Client: The target is a DUF1573 domain-containing protein from Flavobacterium sp.

Target sequence: MTPSTLAWKEDTYNFGDIEKGKPVSHDFTFKNTTKQTVLITNVKASCGCTATNYTKTPIKPGESGSVTATFNAANPNAFNKQITVTTSDSDVNKILTIKGKVIGGDTEAAPSVVKQQ

Starting minibinder: SSSSLRRRRLIRYYLYYYDYYQNANANGGDGDSAQELQALQRKLQRLQQQLQQDDEEAARRRRRRYSS

Backbone model:
């Protein structure tokens, strides 16, 4: 049993400021740098606010796979959500992260006074 | 979790045969090899779905403890 050697392009994505009620998506990709065909066996988001999809077919050596995270942006404020990816080549889970800040919904609650400078 | 381990082992087993038939198809295989590859892909997809369903059911059962 060995840790996964899949070459992920990135494992964290910051959406920045996003509009409330407008879902956003990001694709996390990896290259299969192992000598065996790999299958993504499961993908699980930390909350129901994040929908996931992923490559369902076997991924040959040298080929790429992807995991898509779609955040619903239903509630305002900062978010930081984890996606757990399991693959056939290892028992060690891969953690992907999406983060950002949902803007909108209530713009009258706290007017900013720091901008006068 | 023991069923989850067995399903992961089955996935690795079927991936071995997927590579086997993939090589046979490239070396002059015919439509029978392609059908075997499709059948293996369906078995792999079913195991993926079962692993996902097991995780979702376990989460629901943890939230329902001590309600009975």
């Amino acid at each position: 049993m060995t840790p996964s050697t899949l070459a992920w392009k990135e494992d964290t994505y910051n959406f920045g400021d996003i509009e409330k009620g407008k879902p956003v998506s990001h694709d996390f990709t990896f290259k299969n740098t192992t000598k065996q065909t790999v299958l993504i066996t499961n993908v699980k988001a930390s909350c129901g606010c994040t929908a996931t999809n992923y490559t369902k077919t076997p991924i040959k050596p040298g080929e790429s796979g992807s995991v898509t995270a779609t955040f619903n942006a239903a509630n305002p404020n900062a978010f930081n959500k984890q996606i757990t990816v399991t693959t056939s080549d290892s028992d060690v889970n891969k953690i992907l992260t999406i983060k950002g800040k949902v803007i909108g919904g209530d713009t009258e609650a706290a007017p900013s006074v720091v901008k006068q400078q | 979790s023991s069923s989850s381990l067995r399903r992961r082992r089955l996935i690795r087993y079927y991936l071995y045969y997927y590579d086997y038939y993939q090589n046979a198809n490239a070396n002059g295989g015919d439509g029978d090899s392609a059908q075997e590859l499709q059948a293996l892909q369906r078995k792999l997809q079913r195991l993926q779905q079962q692993l996902q369903q097991d995780d979702e059911e376990a989460a629901r059962r943890r939230r329902r403890r001590y309600s009975s």

Consultant: All the structures and binding outcomes here are computed, not measured.

Client: The first round puts phenylalanine in place of the binder's Leu15 and glycine in place of Asp19, both on helix 1. What happens?

Consultant: The variant scores far below the starting design, which remains our reference, the best design so far. Leu15 rests against the target's Thr37 and Leu39, and Asp19 hydrogen-bonds to Thr37. The variant has no reliable predicted placement. A bulky ring may crowd this patch, while glycine gives up the side-chain bond and tends to weaken helices.

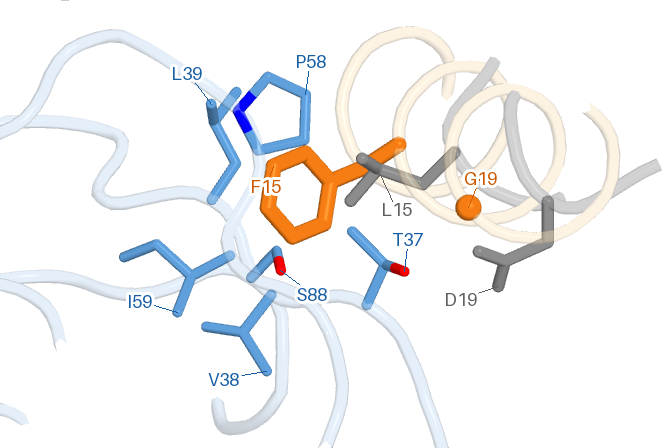
Phenylalanine at 15 and glycine at 19, overlaid on the reference pose near the target's Thr37, Leu39 and Pro58, with old side chains gray, new ones orange and target residues blue. Only one of the repeated predictions is pictured each time, with dashes for its possible hydrogen bonds; some don't hold up in repeat predictions, and the text doesn't count them.

Client: What about asparagine in place of Arg12 and lysine in place of Asp19?

Consultant: Predicted affinity falls sharply, and the binding position becomes uncertain. Arg12 forms a salt bridge with the target's Asp91 and a hydrogen bond to its Ser88 backbone. Asparagine is shorter and uncharged, and lysine cannot accept a hydrogen bond from Thr37 as aspartate can. Either swap could be responsible.

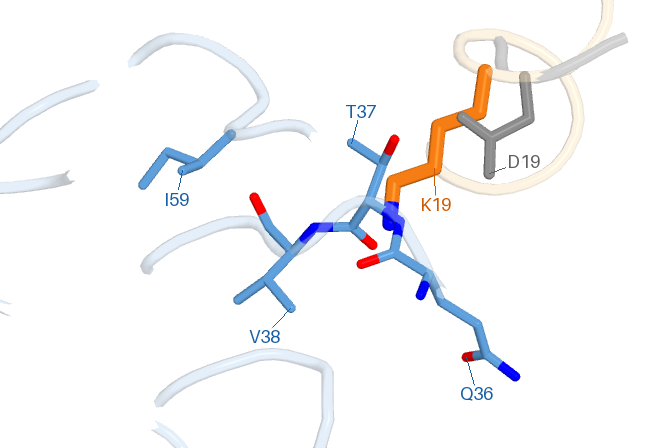
Lysine at 19, overlaid on the reference pose near the target's Gln36 and Thr37.

Client: And arginine in place of Gln48, on helix 2?

Consultant: That is predicted to bind more tightly, and it becomes the reference. Like glutamine, arginine hydrogen-bonds to the backbone of the target's Ile40 and Lys56 and touches Thr41, but it leaves Leu39 to lie against Tyr54 and Lys56. Its long chain and hydrogen-donating tip probably suit these exposed backbone carbonyls. The binder's Gln52 also gains a bond to the Thr41 backbone, while Ile11 loosens its contact with Leu39 and Thr41.

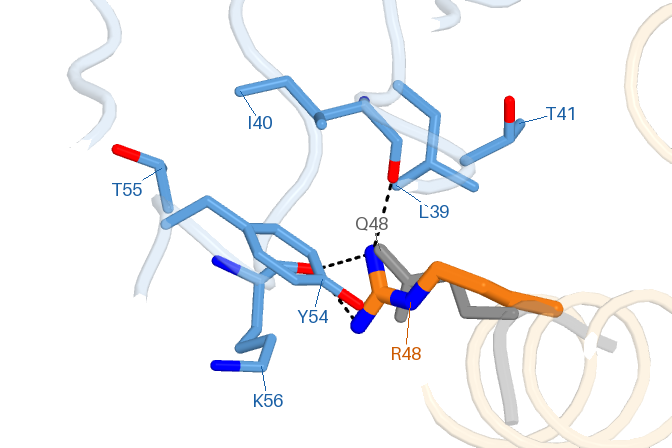
Arginine at 48 among the target's Ile40, Thr41, Tyr54 and Lys56.

Client: Suppose we put serine in place of Asp19, glutamate in place of Gln45 and glutamine in place of Arg48.

Consultant: Together they make a poorer predicted binder. Serine still bonds to the target's Thr37 but lacks the additional backbone bond that Asp19 makes in the reference. Glutamate loses Gln45's bond to the target's Lys56 backbone, plausibly because it has no hydrogen to donate. Glutamine at 48 keeps the backbone bonds but gives up the packing against Tyr54 and Lys56. Each loss may contribute.

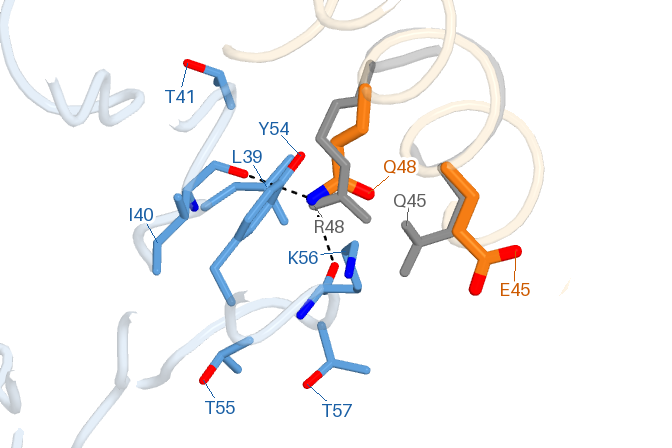
Glutamine at 48 and glutamate at 45 near the target's Ile40, Tyr54 and Lys56.

Client: How about aspartate in place of Tyr18, glutamine in place of Arg48 and aspartate in place of Gln52?

Consultant: This scores far below the reference, with no dependable binding arrangement. Tyr18 covers the target's Pro58, and Gln52 hydrogen-bonds to its Asn42, Tyr54 and Thr41 backbone. A short, charged aspartate seems ill suited to either job, and the benefit of Arg48 is removed as well.

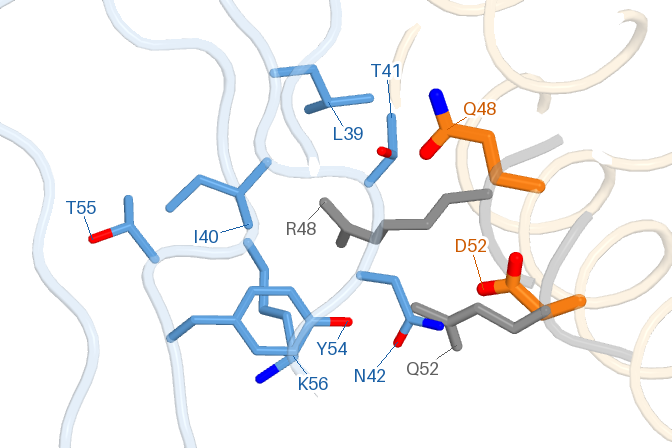
Glutamine at 48 and aspartate at 52, overlaid on the reference pose near the target's Thr41, Asn42 and Tyr54.

Client: What does tyrosine in place of Leu51 do?

Consultant: It is predicted to destabilize the complex, so leucine stays. Both side chains sit against the target's Thr41, and the contacts don't explain the drop.

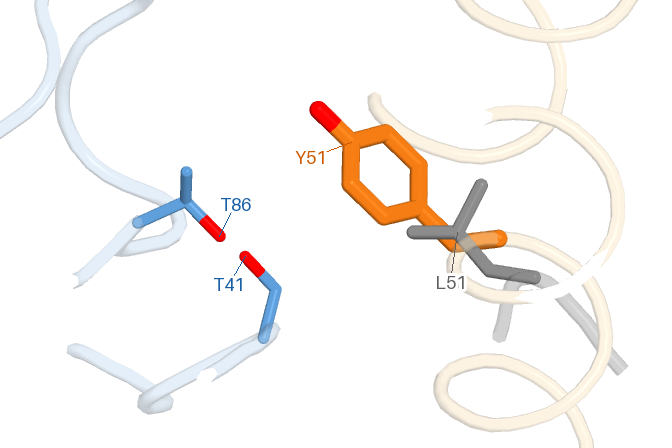
Tyrosine at 51 near the target's Thr41 and Thr86.

Client: And tyrosine in place of Asp32?

Consultant: Predicted affinity is essentially unchanged, and the swap is not kept. Neither residue at this helix 2 position makes lasting contact with the target, which probably explains the indifference.

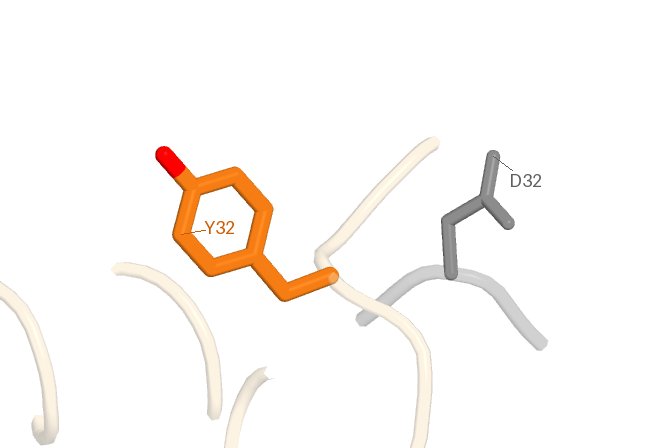
Tyrosine at 32, with no target residue close enough to show.

Client: What about leucine in place of Gln52?

Consultant: It is predicted to bind much more weakly. Leucine still touches the target's Asn42, but the hydrogen bonds to Asn42, Tyr54 and the Thr41 backbone disappear. Since this is the only swap and the sizes are similar, it suggests that the site depends on glutamine's amide, which both donates and accepts hydrogen bonds.

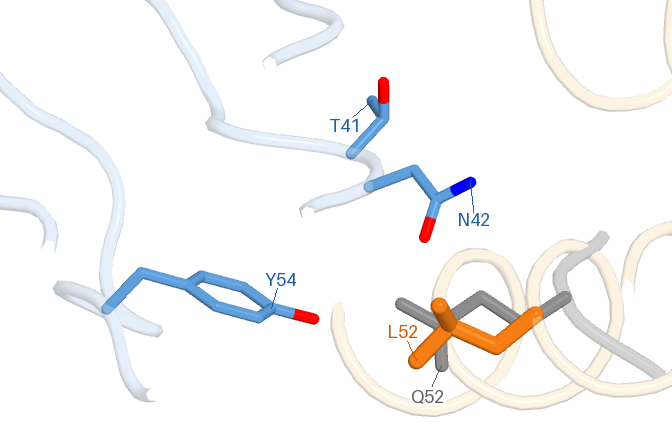
Leucine at 52 beside the target's Thr41, Asn42 and Tyr54.

Client: Take leucine in place of Tyr18, histidine in place of Arg48 and tyrosine in place of Gln52.

Consultant: The result is a much poorer predicted binder whose placement can't be trusted. Leucine offers no ring to the target's Pro58, histidine lacks arginine's reach toward the Ile40 and Lys56 backbone, and tyrosine is unlikely to reproduce glutamine's bonds around Asn42. Their separate costs are unknown.

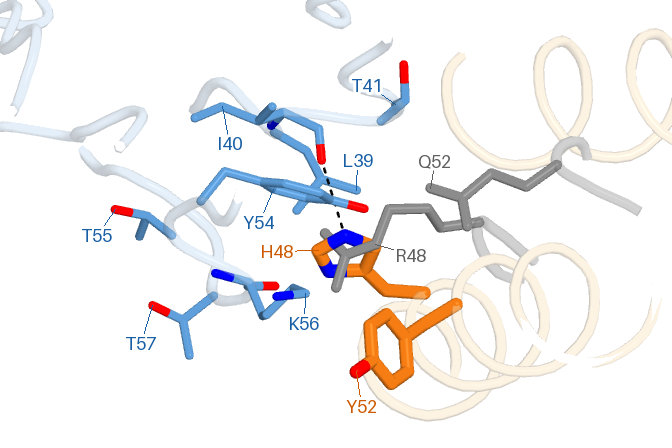
Histidine at 48 and tyrosine at 52 near the target's Ile40, Thr41, Tyr54 and Lys56.

Client: What if we pair phenylalanine in place of Leu15 with glutamate in place of Asp19?

Consultant: The pair is predicted to destabilize the complex severely, and no convincing arrangement emerges. In the reference, Leu15 nestles among the target's Thr37, Leu39 and Pro58. Glutamate preserves Asp19's charge, so charge there is not enough to rescue the pair. Its extra length may misplace the bonds to Thr37, or the phenylalanine may simply not fit.

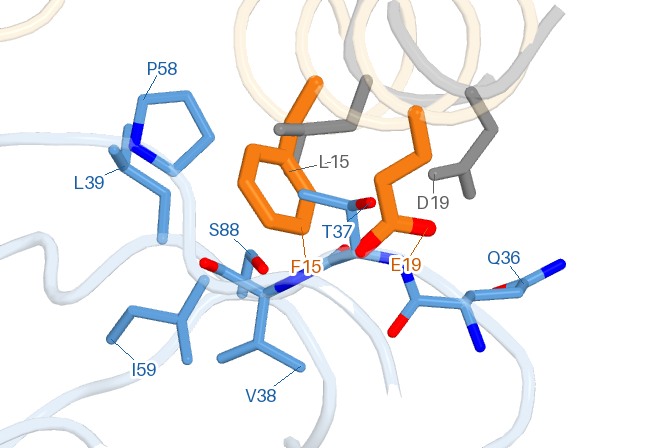
Phenylalanine at 15 and glutamate at 19, overlaid on the reference pose near the target's Thr37, Leu39 and Pro58.

Client: And asparagine in place of both Asp19 and Gln41, with histidine in place of Leu44?

Consultant: Predicted affinity drops steeply, again without a credible placement. The binder's Gln41 lies against the target's Pro58, and Leu44 against its Leu39. Shortening the first and making the second polar could weaken that packing, while asparagine at 19 is a weaker acceptor for Thr37. No one swap can be singled out.

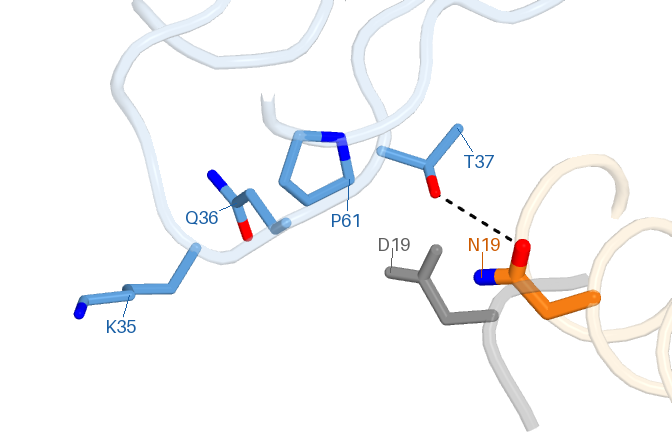
Asparagine at 19 near the target's Gln36 and Thr37.

Client: How does valine in place of Arg12 fare?

Consultant: It scores about level with the reference, which keeps arginine. Valine only grazes the target's Ser88, losing the backbone bond there and the salt bridge to Asp91, and the binder's Leu15 slips off Thr37. Arginine's links therefore seem dispensable, perhaps because water competes for them. That casts some suspicion on lysine at 19 in the second round, although asparagine at 12 is never tested alone.

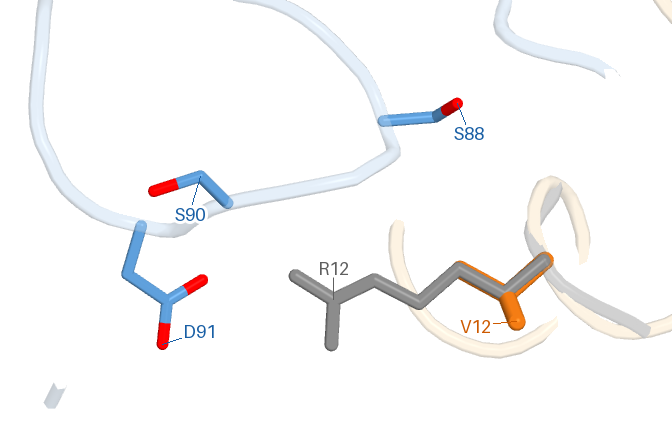
Valine at 12 near the target's Ser88, Ser90 and Asp91.

Client: What about leucine in place of Ile11?

Consultant: The variant scores far below the reference. Ile11 only brushes the target's Leu39, Thr41 and Ser88. Leucine settles against Ser88, and the binder's Arg48 picks up Leu39, but Leu15 loses its contact with the target's Thr37 and Pro58. The different branching may shift how helix 1 sits, so even a lightly touching residue can matter.

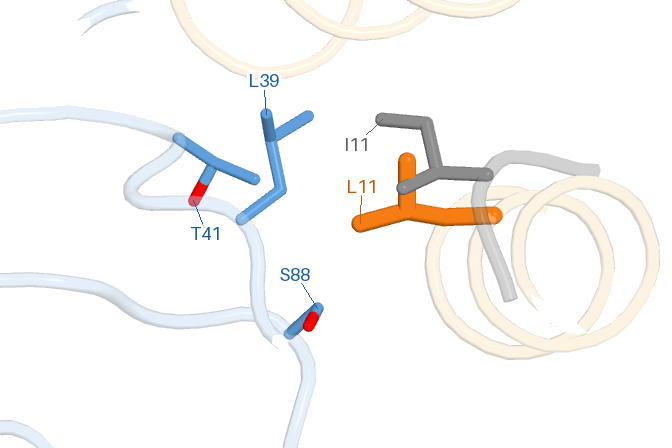
Leucine at 11 near the target's Leu39, Thr41 and Ser88.

Client: Now take methionine in place of Arg8, arginine in place of Ala26 and tyrosine in place of Leu51.

Consultant: Predicted affinity rises, and all three enter the reference. Arg8 has no stable contact, whereas methionine lies against the target's Thr41 and Ser88. Tyr51 touches Thr41 and Thr86, and the binder's Ile11 closes on Thr41, though Leu15 leaves Pro58. Unlike Ala26, Arg26 comes near the target's Lys60, a like charge unlikely to help. Better nonpolar cover around Thr41 may explain the gain, but no single swap earns the credit. Tyr51 alone lowered predicted affinity, so it either depends on its partners or is outweighed by them.

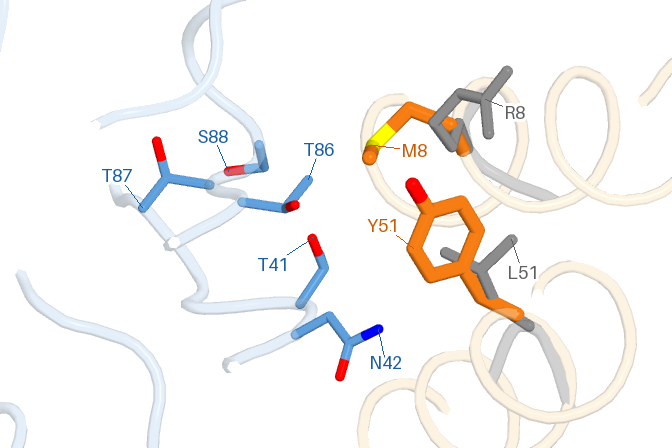
Methionine at 8 and tyrosine at 51 around the target's Thr41, Thr86 and Ser88.

Client: And glutamate in place of Gln41, with leucine in place of Asp55?

Consultant: These are predicted to stabilize the complex, and both are carried forward. Glutamate keeps glutamine's contact with the target's Pro58. Asp55 hardly reaches the target's Asn42 and Lys44, while leucine fits against Asn42, and the binder's Gln45 regains its bond to the Lys56 backbone. The added packing is a plausible cause, though glutamate may contribute too.

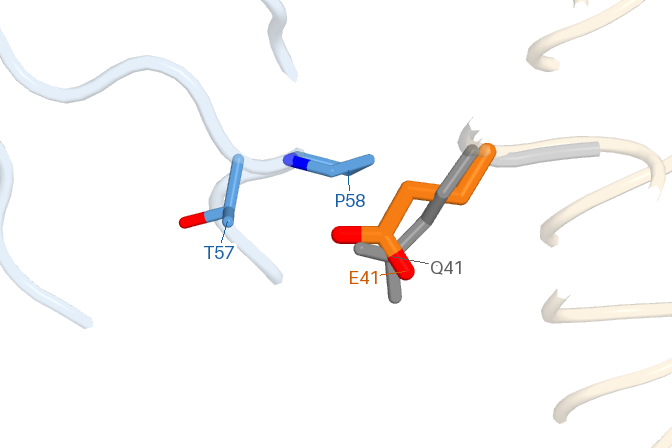
Glutamate at 41 beside the target's Thr57 and Pro58.

Client: What does isoleucine in place of Tyr18 do?

Consultant: It is predicted to bind more weakly, so tyrosine stays. Tyr18 spans the target's Thr37 and Pro58, whereas isoleucine only skims Pro58. The binder's Arg12 also loses a bond to the Ser90 backbone while gaining contact with Ser88. Aromatic rings stack well on proline, which may explain this result and fits the combinations with aspartate or leucine here.

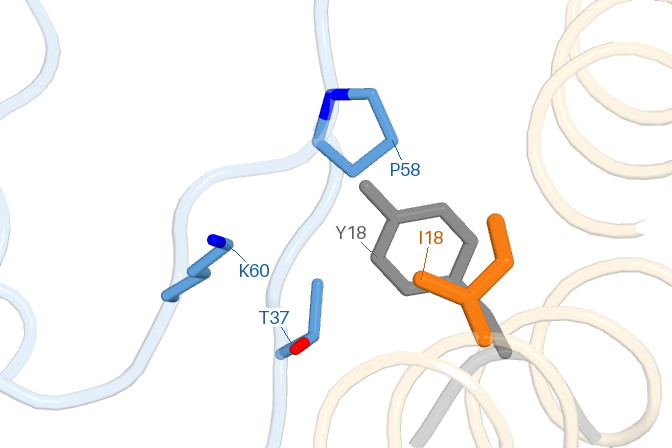
Isoleucine at 18 near the target's Thr37, Pro58 and Lys60.

Client: How about leucine in place of Gln22 and glycine in place of Asp54?

Consultant: Predicted binding stays much the same, and the reference stands. Leucine leans on the target's Lys60 as glutamine does, and position 54 holds no lasting contact with either residue.

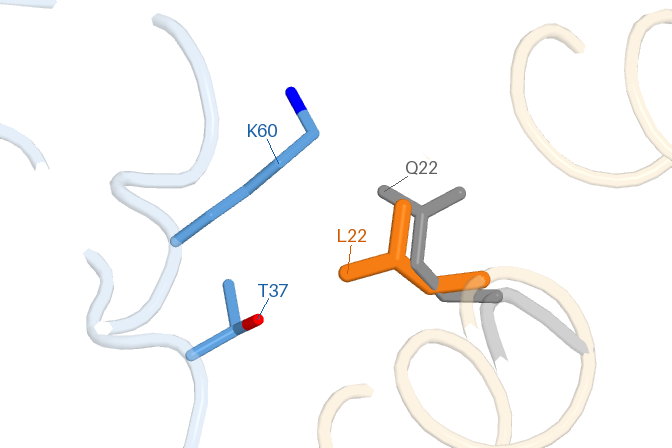
Leucine at 22 near the target's Thr37 and Lys60.

Client: Which design comes out best overall?

Consultant: The one carrying Met8, Arg26, Glu41, Arg48, Tyr51 and Leu55. It scores far above the starting design, and its interface is predicted with confidence.

Final sequence: SSSSLRRMRLIRYYLYYYDYYQNANRNGGDGDSAQELQALERKLQRLRQQYQQDLEEAARRRRRRYSS

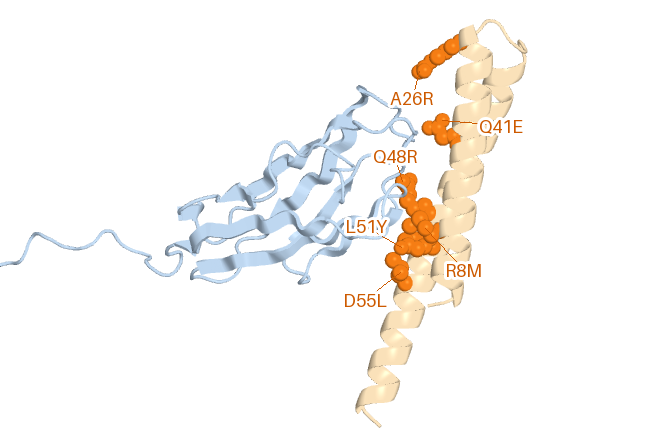
The final complex, with the target pale blue, the binder pale orange and side chains that differ from the start as orange spheres.

Client: So what does this target want from a binder?

Consultant: On helix 2, the predictions favor a long hydrogen-bond donor, arginine, at 48 for the target's Ile40 and Lys56 backbone, and glutamine at 52 for its Thr41, Asn42 and Tyr54. On helix 1, they favor isoleucine at 11 beside the target's Thr41 and an aromatic ring at 18 over its Pro58. Single swaps support each of these.

From combined swaps, they more tentatively favor leucines at 15 and 44 against the target's Leu39, aspartate at 19 for Thr37 and glutamine at 45 for the Lys56 backbone. Added packing around the target's Thr41 and Asn42 also looks useful, with Met8 and Tyr51 arriving alongside Arg26, and Leu55 alongside Glu41. Binder positions 12, 22, 32 and 54 appear more tolerant.

The predictions argue against trading Gln52's hydrogen bonds for a nonpolar side chain, removing the ring at 18, putting leucine at 11 or adding Tyr51 alone. They also counsel caution over bulk at 15 and any replacement of Asp19.